The target is an ArsR-family transcriptional regulator from Pseudomonadota, or possibly one domain of it: MSRSLQHPTRDQIDLPMVLDCLSDPTRLAIVYTLAQHERAATELCCGDFNALSGKSNLAYHFAKLRESGLMLTRIVGTNRLMKLRREDLDARFPGLLDAVIKSAARDAKRLQIPDVETVGAG

The starting design is a 64-residue minibinder: NRPYPLTPAQRRRAERKVRAVAEAAGRLFRNILRANGGEMPPETIEVGQALTKLVADYAYDQLN

Here is the predicted structure of the unmutated complex.
């Protein structure tokens, strides 16, 4: 049986954990990538992030992201699917996520993360 | 203004938490400044303002 993953409730999302999580460049890049695919409605899995870090190191980062409340992880079949907990984060910390994502776009260029510039937006 | 009864131990714990939040916010903001080459475009100013408010609100909640 795959592990049941625990997530903090909206009210349990704690600011020091969120900020500490975002202060790591790898986790910031993961968050930015999740945000890019938020608009494309594409669900990402663990393997989609292998270019950012080694596989075992990614598991640590994913656990930190889930425990902080930044990321929702669901197990569907053999896949572990991931997305931002945008509604919870916007309710708890209005404006924080969008501000961080805007600035991470400059880092994404240096990290060669694809830009989702014009798809669907017009 | 904090309602009674923060004990000395509770206050020290709250102060450690506030320090941790402020330090994490500082690290995040420094990374953003570095990514912008030391420039302060409007989105960077917005992040700084959001972080300042969040840290201040957090400190108020922890010490009250």
């Amino acid at each position: 049986m795959s592990r049941s993953l625990q997530h903090p409730t909206r009210d349990q999302i704690d600011l020091p954990m969120v900020l500490d999580c975002l202060s790591d460049p790898t986790r910031l890049a993961i968050v930015y990538t999740l945000a890019q695919h938020e608009r494309a409605a594409t669900e990402l899995c663990c393997g989609d992030f292998n270019a950012l870090s080694g596989k075992s190191n990614l598991a640590y980062h994913f656990a930190k992201l889930r425990e902080s409340g930044l990321m929702l992880t669901r197990i569907v079949g053999t896949n572990r699917l991931m997305k931002l907990r945008r509604e919870d984060l916007d309710a708890r910390f209005p404006g924080l996520l969008d501000a961080v994502i805007k600035s991470a776009a400059r880092d994404a260029k240096r990290l060669q993360i694809p830009d989702v510039e014009t798809v669907g937006a017009g | 203004n904090r309602p009674y009864p923060l004990t000395p131990a509770q206050r020290r714990r709250a102060e450690r938490k506030v320090r941790a939040v402020a330090e994490a916010a500082g690290r995040l903001f420094r990374n953003i400044l570095r990514a912008n080459g030391g420039e302060m475009p409007p989105e960077t100013i917005e992040v700084g303002q959001a972080l300042t408010k969040l840290v201040a609100d957090y400190a108020y909640d922890q010490l009250n």

The site is mostly helical, with a hydrophobic patch bordered by polar residues. The binder's first helix lies along target L15, P16, L19, D20, L22 and S23. Its second helix shares target L15 and P16 and also covers F93, L96, A99, V100 and K102.

Each candidate is made from the working design, the best-ranked sequence up to that point, and is compared with it. All structures and binding effects here are computed rather than measured, so they may be mistaken.

Problem: What does R34A+L54M, with one mutation in each binder helix, do to the starting design?

Solution: Predicted affinity is about the same, and the working design stays. Binder position 34 only grazes target R110, as either arginine or alanine. M54 rests against target L15, F93 and L96 just as the leucine does, which suggests that this patch accepts another nonpolar side chain of similar size.

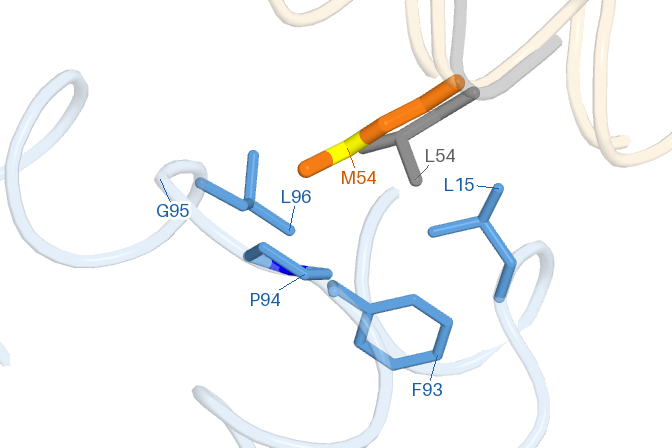
Binder L54M beside target L15, F93 and L96, with the old side chain gray, the new one orange and target residues blue. Throughout, dashed lines are the polar contacts of just the one model drawn; only those that persist from model to model count as bonds in the text.

Problem: How does L28A+N31H, in the binder's first helix, compare?

Solution: Predicted binding is weaker. In the working design, binder L28 leans on target L22, and binder N31 hydrogen-bonds to the backbone of target S23. The candidate cannot be placed reliably on the target. Lost hydrophobic bulk or a disturbed hydrogen bond could each be responsible.

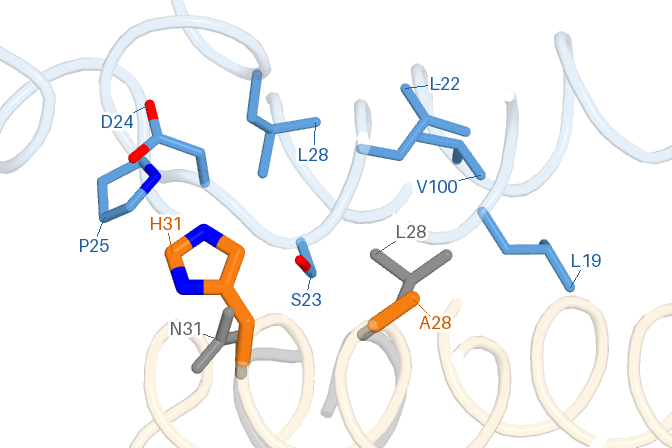
Binder L28A+N31H near target L22, S23, D24 and P25.

Problem: What follows from I32M+Y58R, which alters both helices?

Solution: Predicted affinity falls. Binder I32 only brushes target S103, whereas binder Y58 lies against target L15 and P16. The new contacts are uncertain. Placing a charged arginine beside those nonpolar residues is a plausible cost, although the two mutations are not separated here.

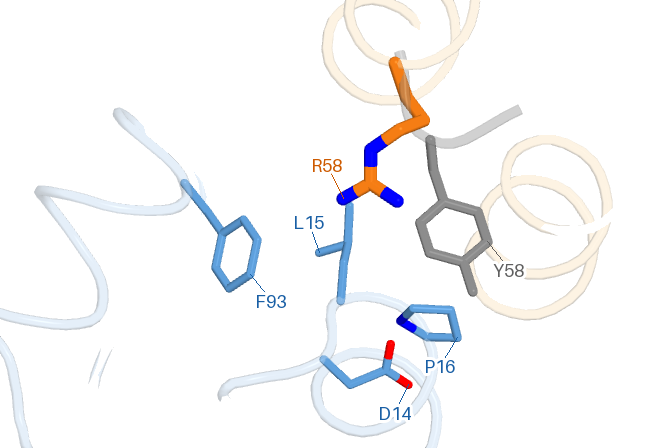
Binder Y58R with target D14, L15, P16 and F93.

Problem: V21Y+Y58W enlarges a side chain on each helix. What is the effect?

Solution: By the model, this candidate is far less likely to bind. Binder V21 and Y58 both meet target L15 and P16, and after their replacement no dependable binding arrangement emerges. Two bulkier aromatic groups aimed at the same spot may crowd it.

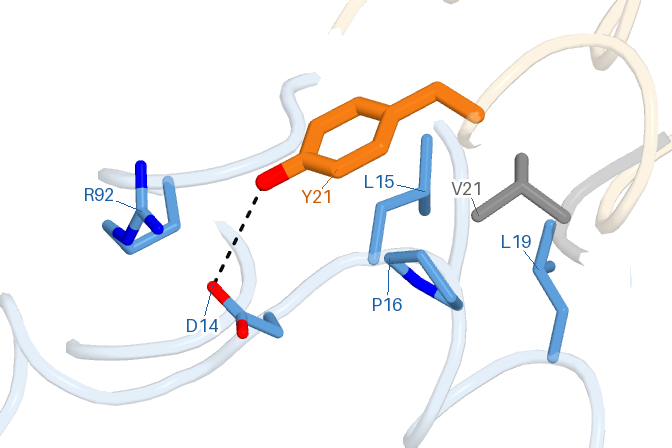
Binder V21Y near target L15, P16 and L19.

Problem: What about V21L+R27H, both in the first helix?

Solution: Predicted affinity is lower, and the binder's placement becomes doubtful. Leucine reaches farther than the valine that sits against target L15 and P16. Histidine, shorter than arginine and mostly neutral, is unlikely to reproduce the salt bridge from binder R27 to target D20. Either change could matter.

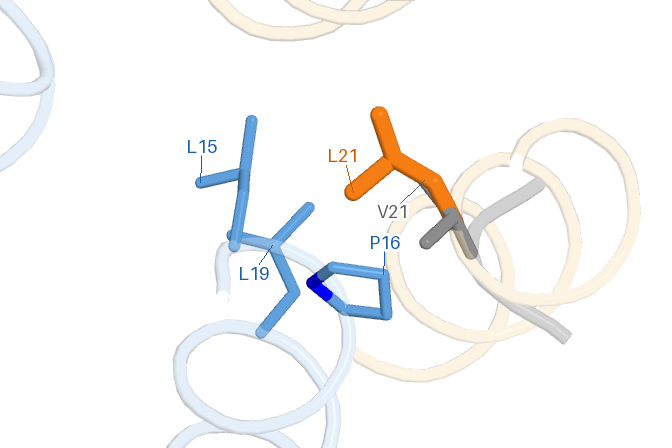
Binder V21L beside target L15, P16 and L19.

Problem: How does A35I+N36H, at the end of the first helix, fare?

Solution: Predicted binding is essentially unchanged, so neither mutation is kept. The original binder residues only skim target R106, D107 and R110. I35 meets target D107 and L111, and its backbone hydrogen-bonds to target R110. H36 lies against target R106 and hydrogen-bonds to target S103 and D107. The added contacts bring no clear benefit, perhaps because water competes for this polar rim.

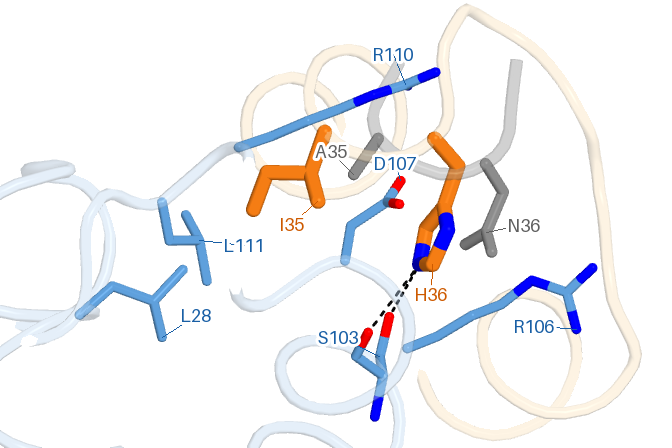
Binder A35I+N36H among target S103, R106, D107, R110 and L111.

Problem: What happens with V55G+Y58R in the second helix?

Solution: The candidate is less likely to bind, by the model, and its position on the target is unresolved. Binder V55 has no consistent target contact, but glycine tends to loosen a helix. Arginine again removes the ring that covers target L15 and P16, so both mutations are suspects.

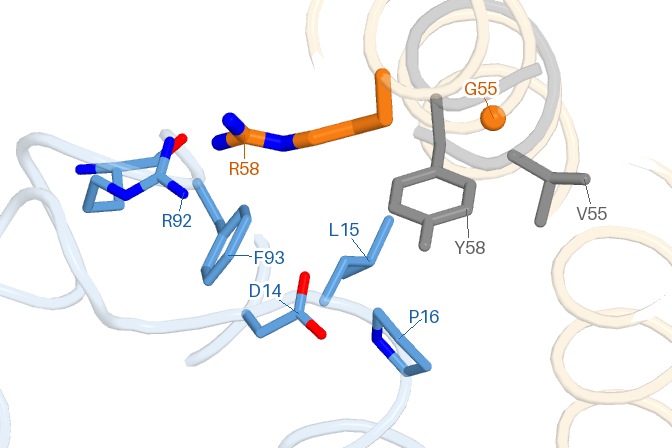
Binder V55G+Y58R, laid onto the working design's pose, near target L15, P16 and F93.

Problem: E46L+Y58F makes the second helix more hydrophobic. How does it rank?

Solution: Predicted affinity falls, with no trustworthy picture of the complex. Leucine cannot form the salt bridge that binder E46 makes with target K102. Phenylalanine retains a ring for target L15 and P16 but lacks the tyrosine hydroxyl. The cost cannot be assigned to either alone.

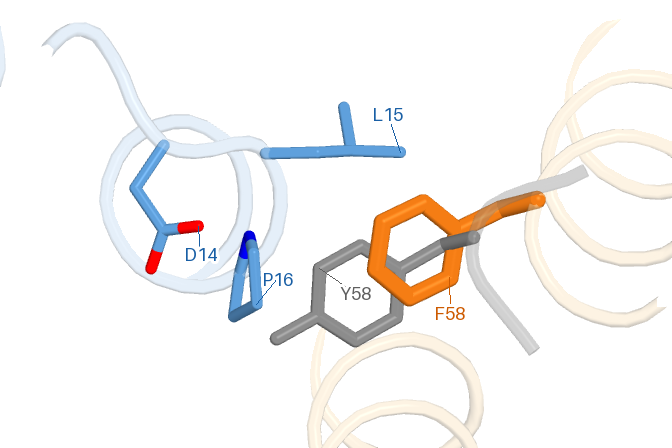
Binder Y58F beside target D14, L15 and P16.

Problem: What does V21I, a single added carbon in the first helix, do?

Solution: Predicted binding is weaker. Binder I21 keeps the valine's contacts with target L15 and P16 and also reaches target L19, so no lost contact explains the result. The space may be tight enough that even a little extra bulk strains the fit.

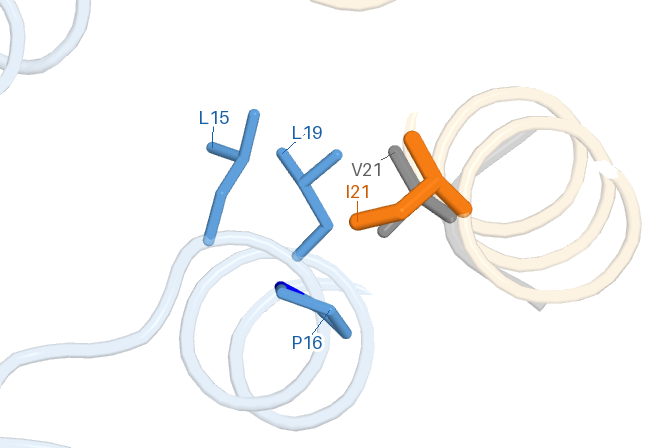
Binder V21I with target L15, P16 and L19.

Problem: What comes of Y58L on its own?

Solution: Predicted affinity is lower, and the model no longer settles on a clear arrangement. Leucine is hydrophobic, so that property alone seems insufficient at binder position 58. The broad, flat ring of tyrosine probably covers target L15 and P16 better than a shorter, branched side chain.

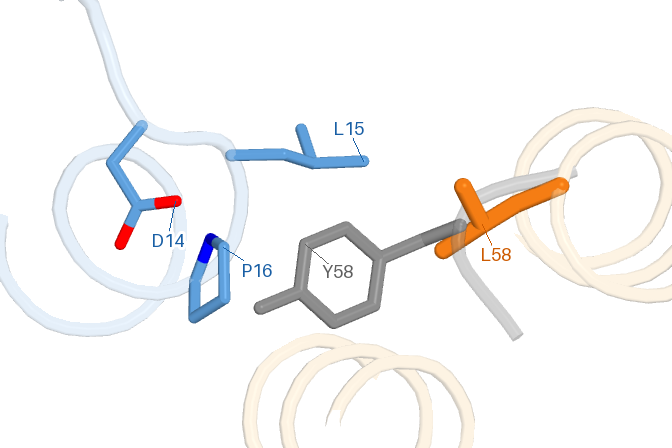
Binder Y58L near target D14, L15 and P16.

Problem: What does A50V, in the middle of the second helix, change?

Solution: Predicted affinity rises sharply, and this candidate becomes the working design. Binder A50 makes no lasting contact with the target, whereas V50 reaches target G95 and L96. Binder E46 also gains a contact with target A99. Glycine has no side chain, so target G95 probably leaves a hollow that valine fills and alanine cannot.

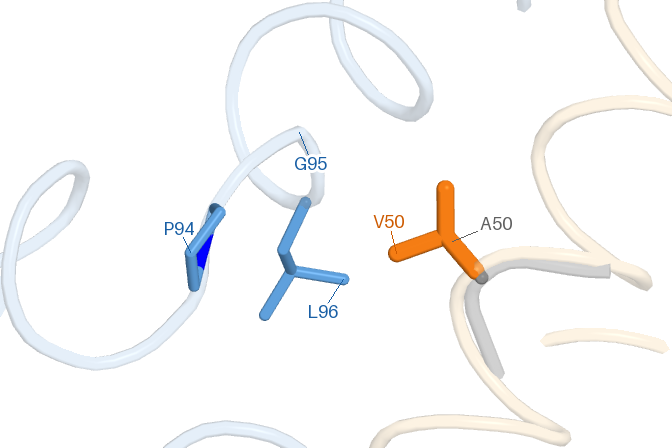
Binder A50V beside target P94, G95 and L96.

Problem: With V50 in place, how does A35Y+N36Y compare?

Solution: Predicted binding is weaker. In the current working design, binder A35 contacts target D107 and L111 and hydrogen-bonds through its backbone to target R110, while binder N36 hydrogen-bonds to target R106. Y35 touches target D107 and R110 but loses L111 and the backbone bond. Y36 rests against target R106 and bonds instead to the backbone of target S103. Two large rings may sit awkwardly at this rim.

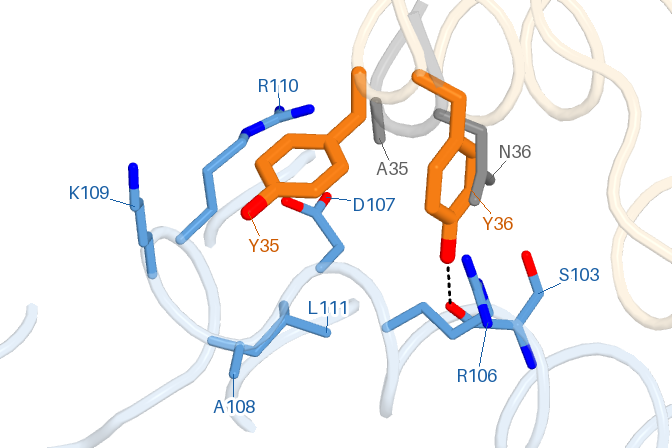
Binder A35Y+N36Y among target S103, R106, D107, R110 and L111.

Problem: What results from V21L+A25S, one turn apart in the first helix?

Solution: Predicted affinity falls steeply. Binder L21 adds target L19 to the valine's contacts with L15 and P16, much as isoleucine does. Binder position 25 only grazes target L19, before and after. Crowding at 21 would fit the earlier candidates, though a serine hydroxyl near a nonpolar residue may also contribute.

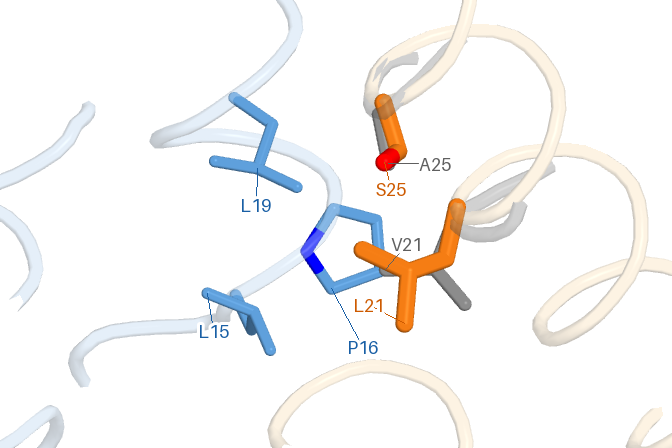
Binder V21L+A25S near target L15, P16 and L19.

Problem: A35L+T44V adds nonpolar character to both helices. What is the outcome?

Solution: Predicted affinity holds roughly level, and the working design is retained. Binder L35 only brushes target L28 and D107, in place of the alanine's firmer contacts. Binder T44 has a faint contact with target S103, and V44 has no regular partner. Elsewhere, binder I32 comes against target V100. These changes may be minor or may offset one another.

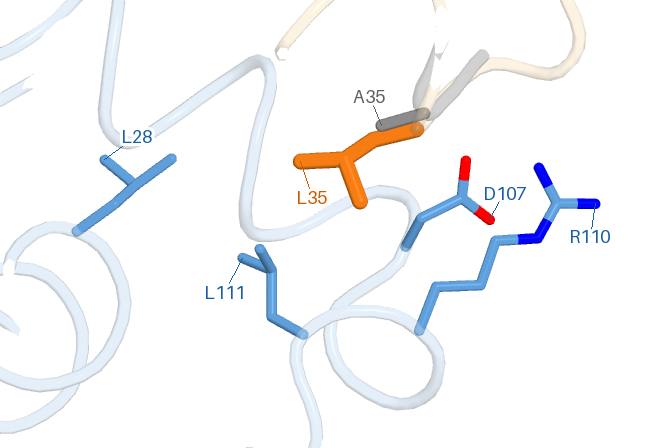
Binder A35L with target L28, D107, R110 and L111.

Problem: What does L28Q do in the binder's first helix?

Solution: Predicted binding is much weaker. Binder L28 now lies against target L22 and S23; glutamine keeps the L22 contact and hydrogen-bonds to the S23 backbone. Binder V50 gains target A99, but binder A24 loses its contact with target D20, and binder E46 its contact with A99. The new hydrogen bond probably fails to repay the cost of burying a polar amide.

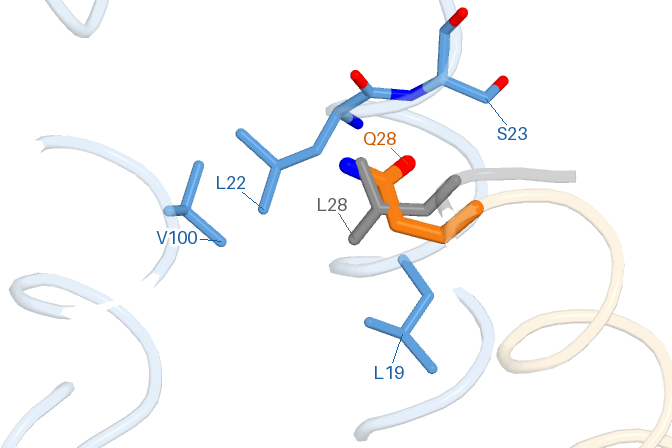
Binder L28Q among target L19, L22, S23 and V100.

Problem: How does N31L+P41T, in the first helix and the connecting loop, fare?

Solution: Predicted affinity is higher, and both mutations enter the working design. Binder L31 trades the asparagine's hydrogen bond to the target S23 backbone for contact across target S23, D24, P25 and L28. Binder T41 only skims target R106, which the proline rests against, and binder N36 loses its bond to that arginine.

Meanwhile, the backbones of binder A24 and L28 gain hydrogen bonds to target S23, and binder I32 meets target V100. Broader coverage by L31 is a plausible cause, but neither mutation is tested alone.

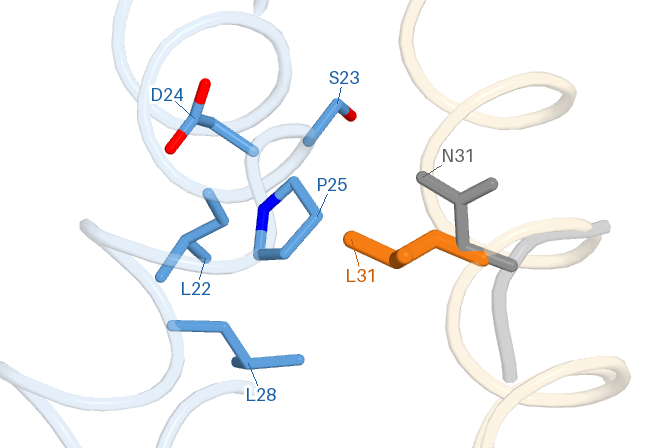
Binder N31L beside target S23, D24, P25 and L28.

Problem: What happens when L31Y puts a ring at that first-helix position?

Solution: By the model, the candidate is about as likely to bind, so leucine stays. Binder Y31 still covers target S23, P25 and L28, though not D24. Binder A24 gains target P16 while losing its contact with target D20 and its backbone bond to S23. This surface appears to accept either an aliphatic or an aromatic partner.

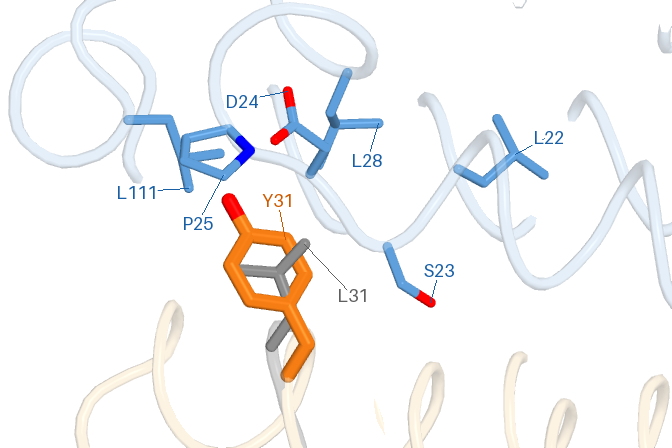
Binder L31Y near target S23, D24, P25 and L28.

Problem: What is the effect of R27K in the first helix?

Solution: Predicted affinity scarcely moves, and arginine is kept. Binder K27 preserves the salt bridge with target D20 and adds a contact with target S23. A positive charge within reach seems to matter more than which of the two residues supplies it.

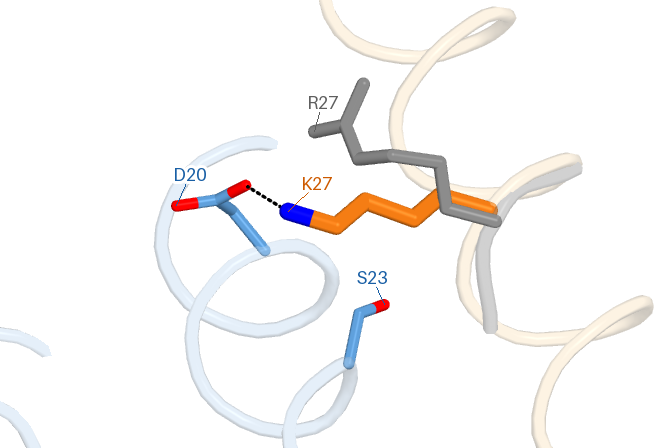
Binder R27K with target D20 and S23.

The best design overall carries A50V+N31L+P41T. Its predicted binding is far stronger than that of the start, and its interface is modelled with confidence: NRPYPLTPAQRRRAERKVRAVAEAAGRLFRLILRANGGEMTPETIEVGQVLTKLVADYAYDQLN

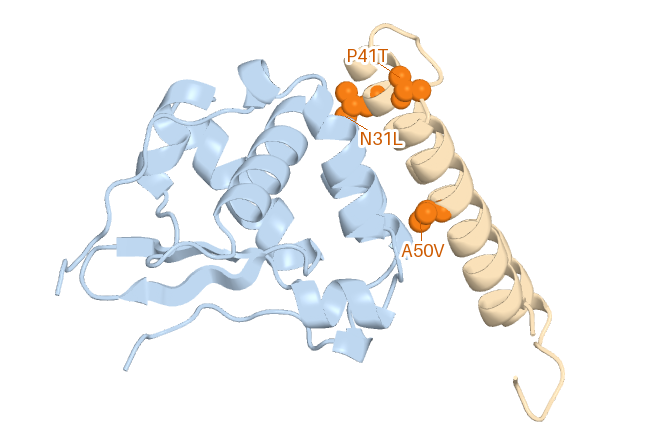
The whole final complex, with the target pale blue, the binder pale orange and the side chains changed by A50V+N31L+P41T as orange spheres.

Against this target, the predictions favor a closely fitted hydrophobic face spread over both binder helices. On the second helix, valine at 50, against target G95 and L96, gives the clearest single gain. Around it, binder V47 meets target A99, binder L51 meets target L19, and leucine or methionine at 54 covers target L15, F93 and L96. Target L15 and P16 are best served by a compact valine at binder 21 and a tyrosine at 58. On the first helix, the predictions also favor leucine at 28 against target L22, and leucine or tyrosine at 31 over target S23 and P25.

Polar contacts frame this face. The best design has a positive residue at binder 27 for target D20, and glutamates at binder 43 and 46 for target R106 and K102 respectively, although neither glutamate is tested alone.

The predictions argue against enlarging binder V21, replacing binder Y58 or making binder L28 polar. Evidence from paired mutations also cautions against shrinking that leucine, removing the salt bridges at binder 27 and 46, or placing tyrosines at both 35 and 36. Extra contacts do not in themselves raise predicted affinity; added bulk seems to help where the target leaves room for it.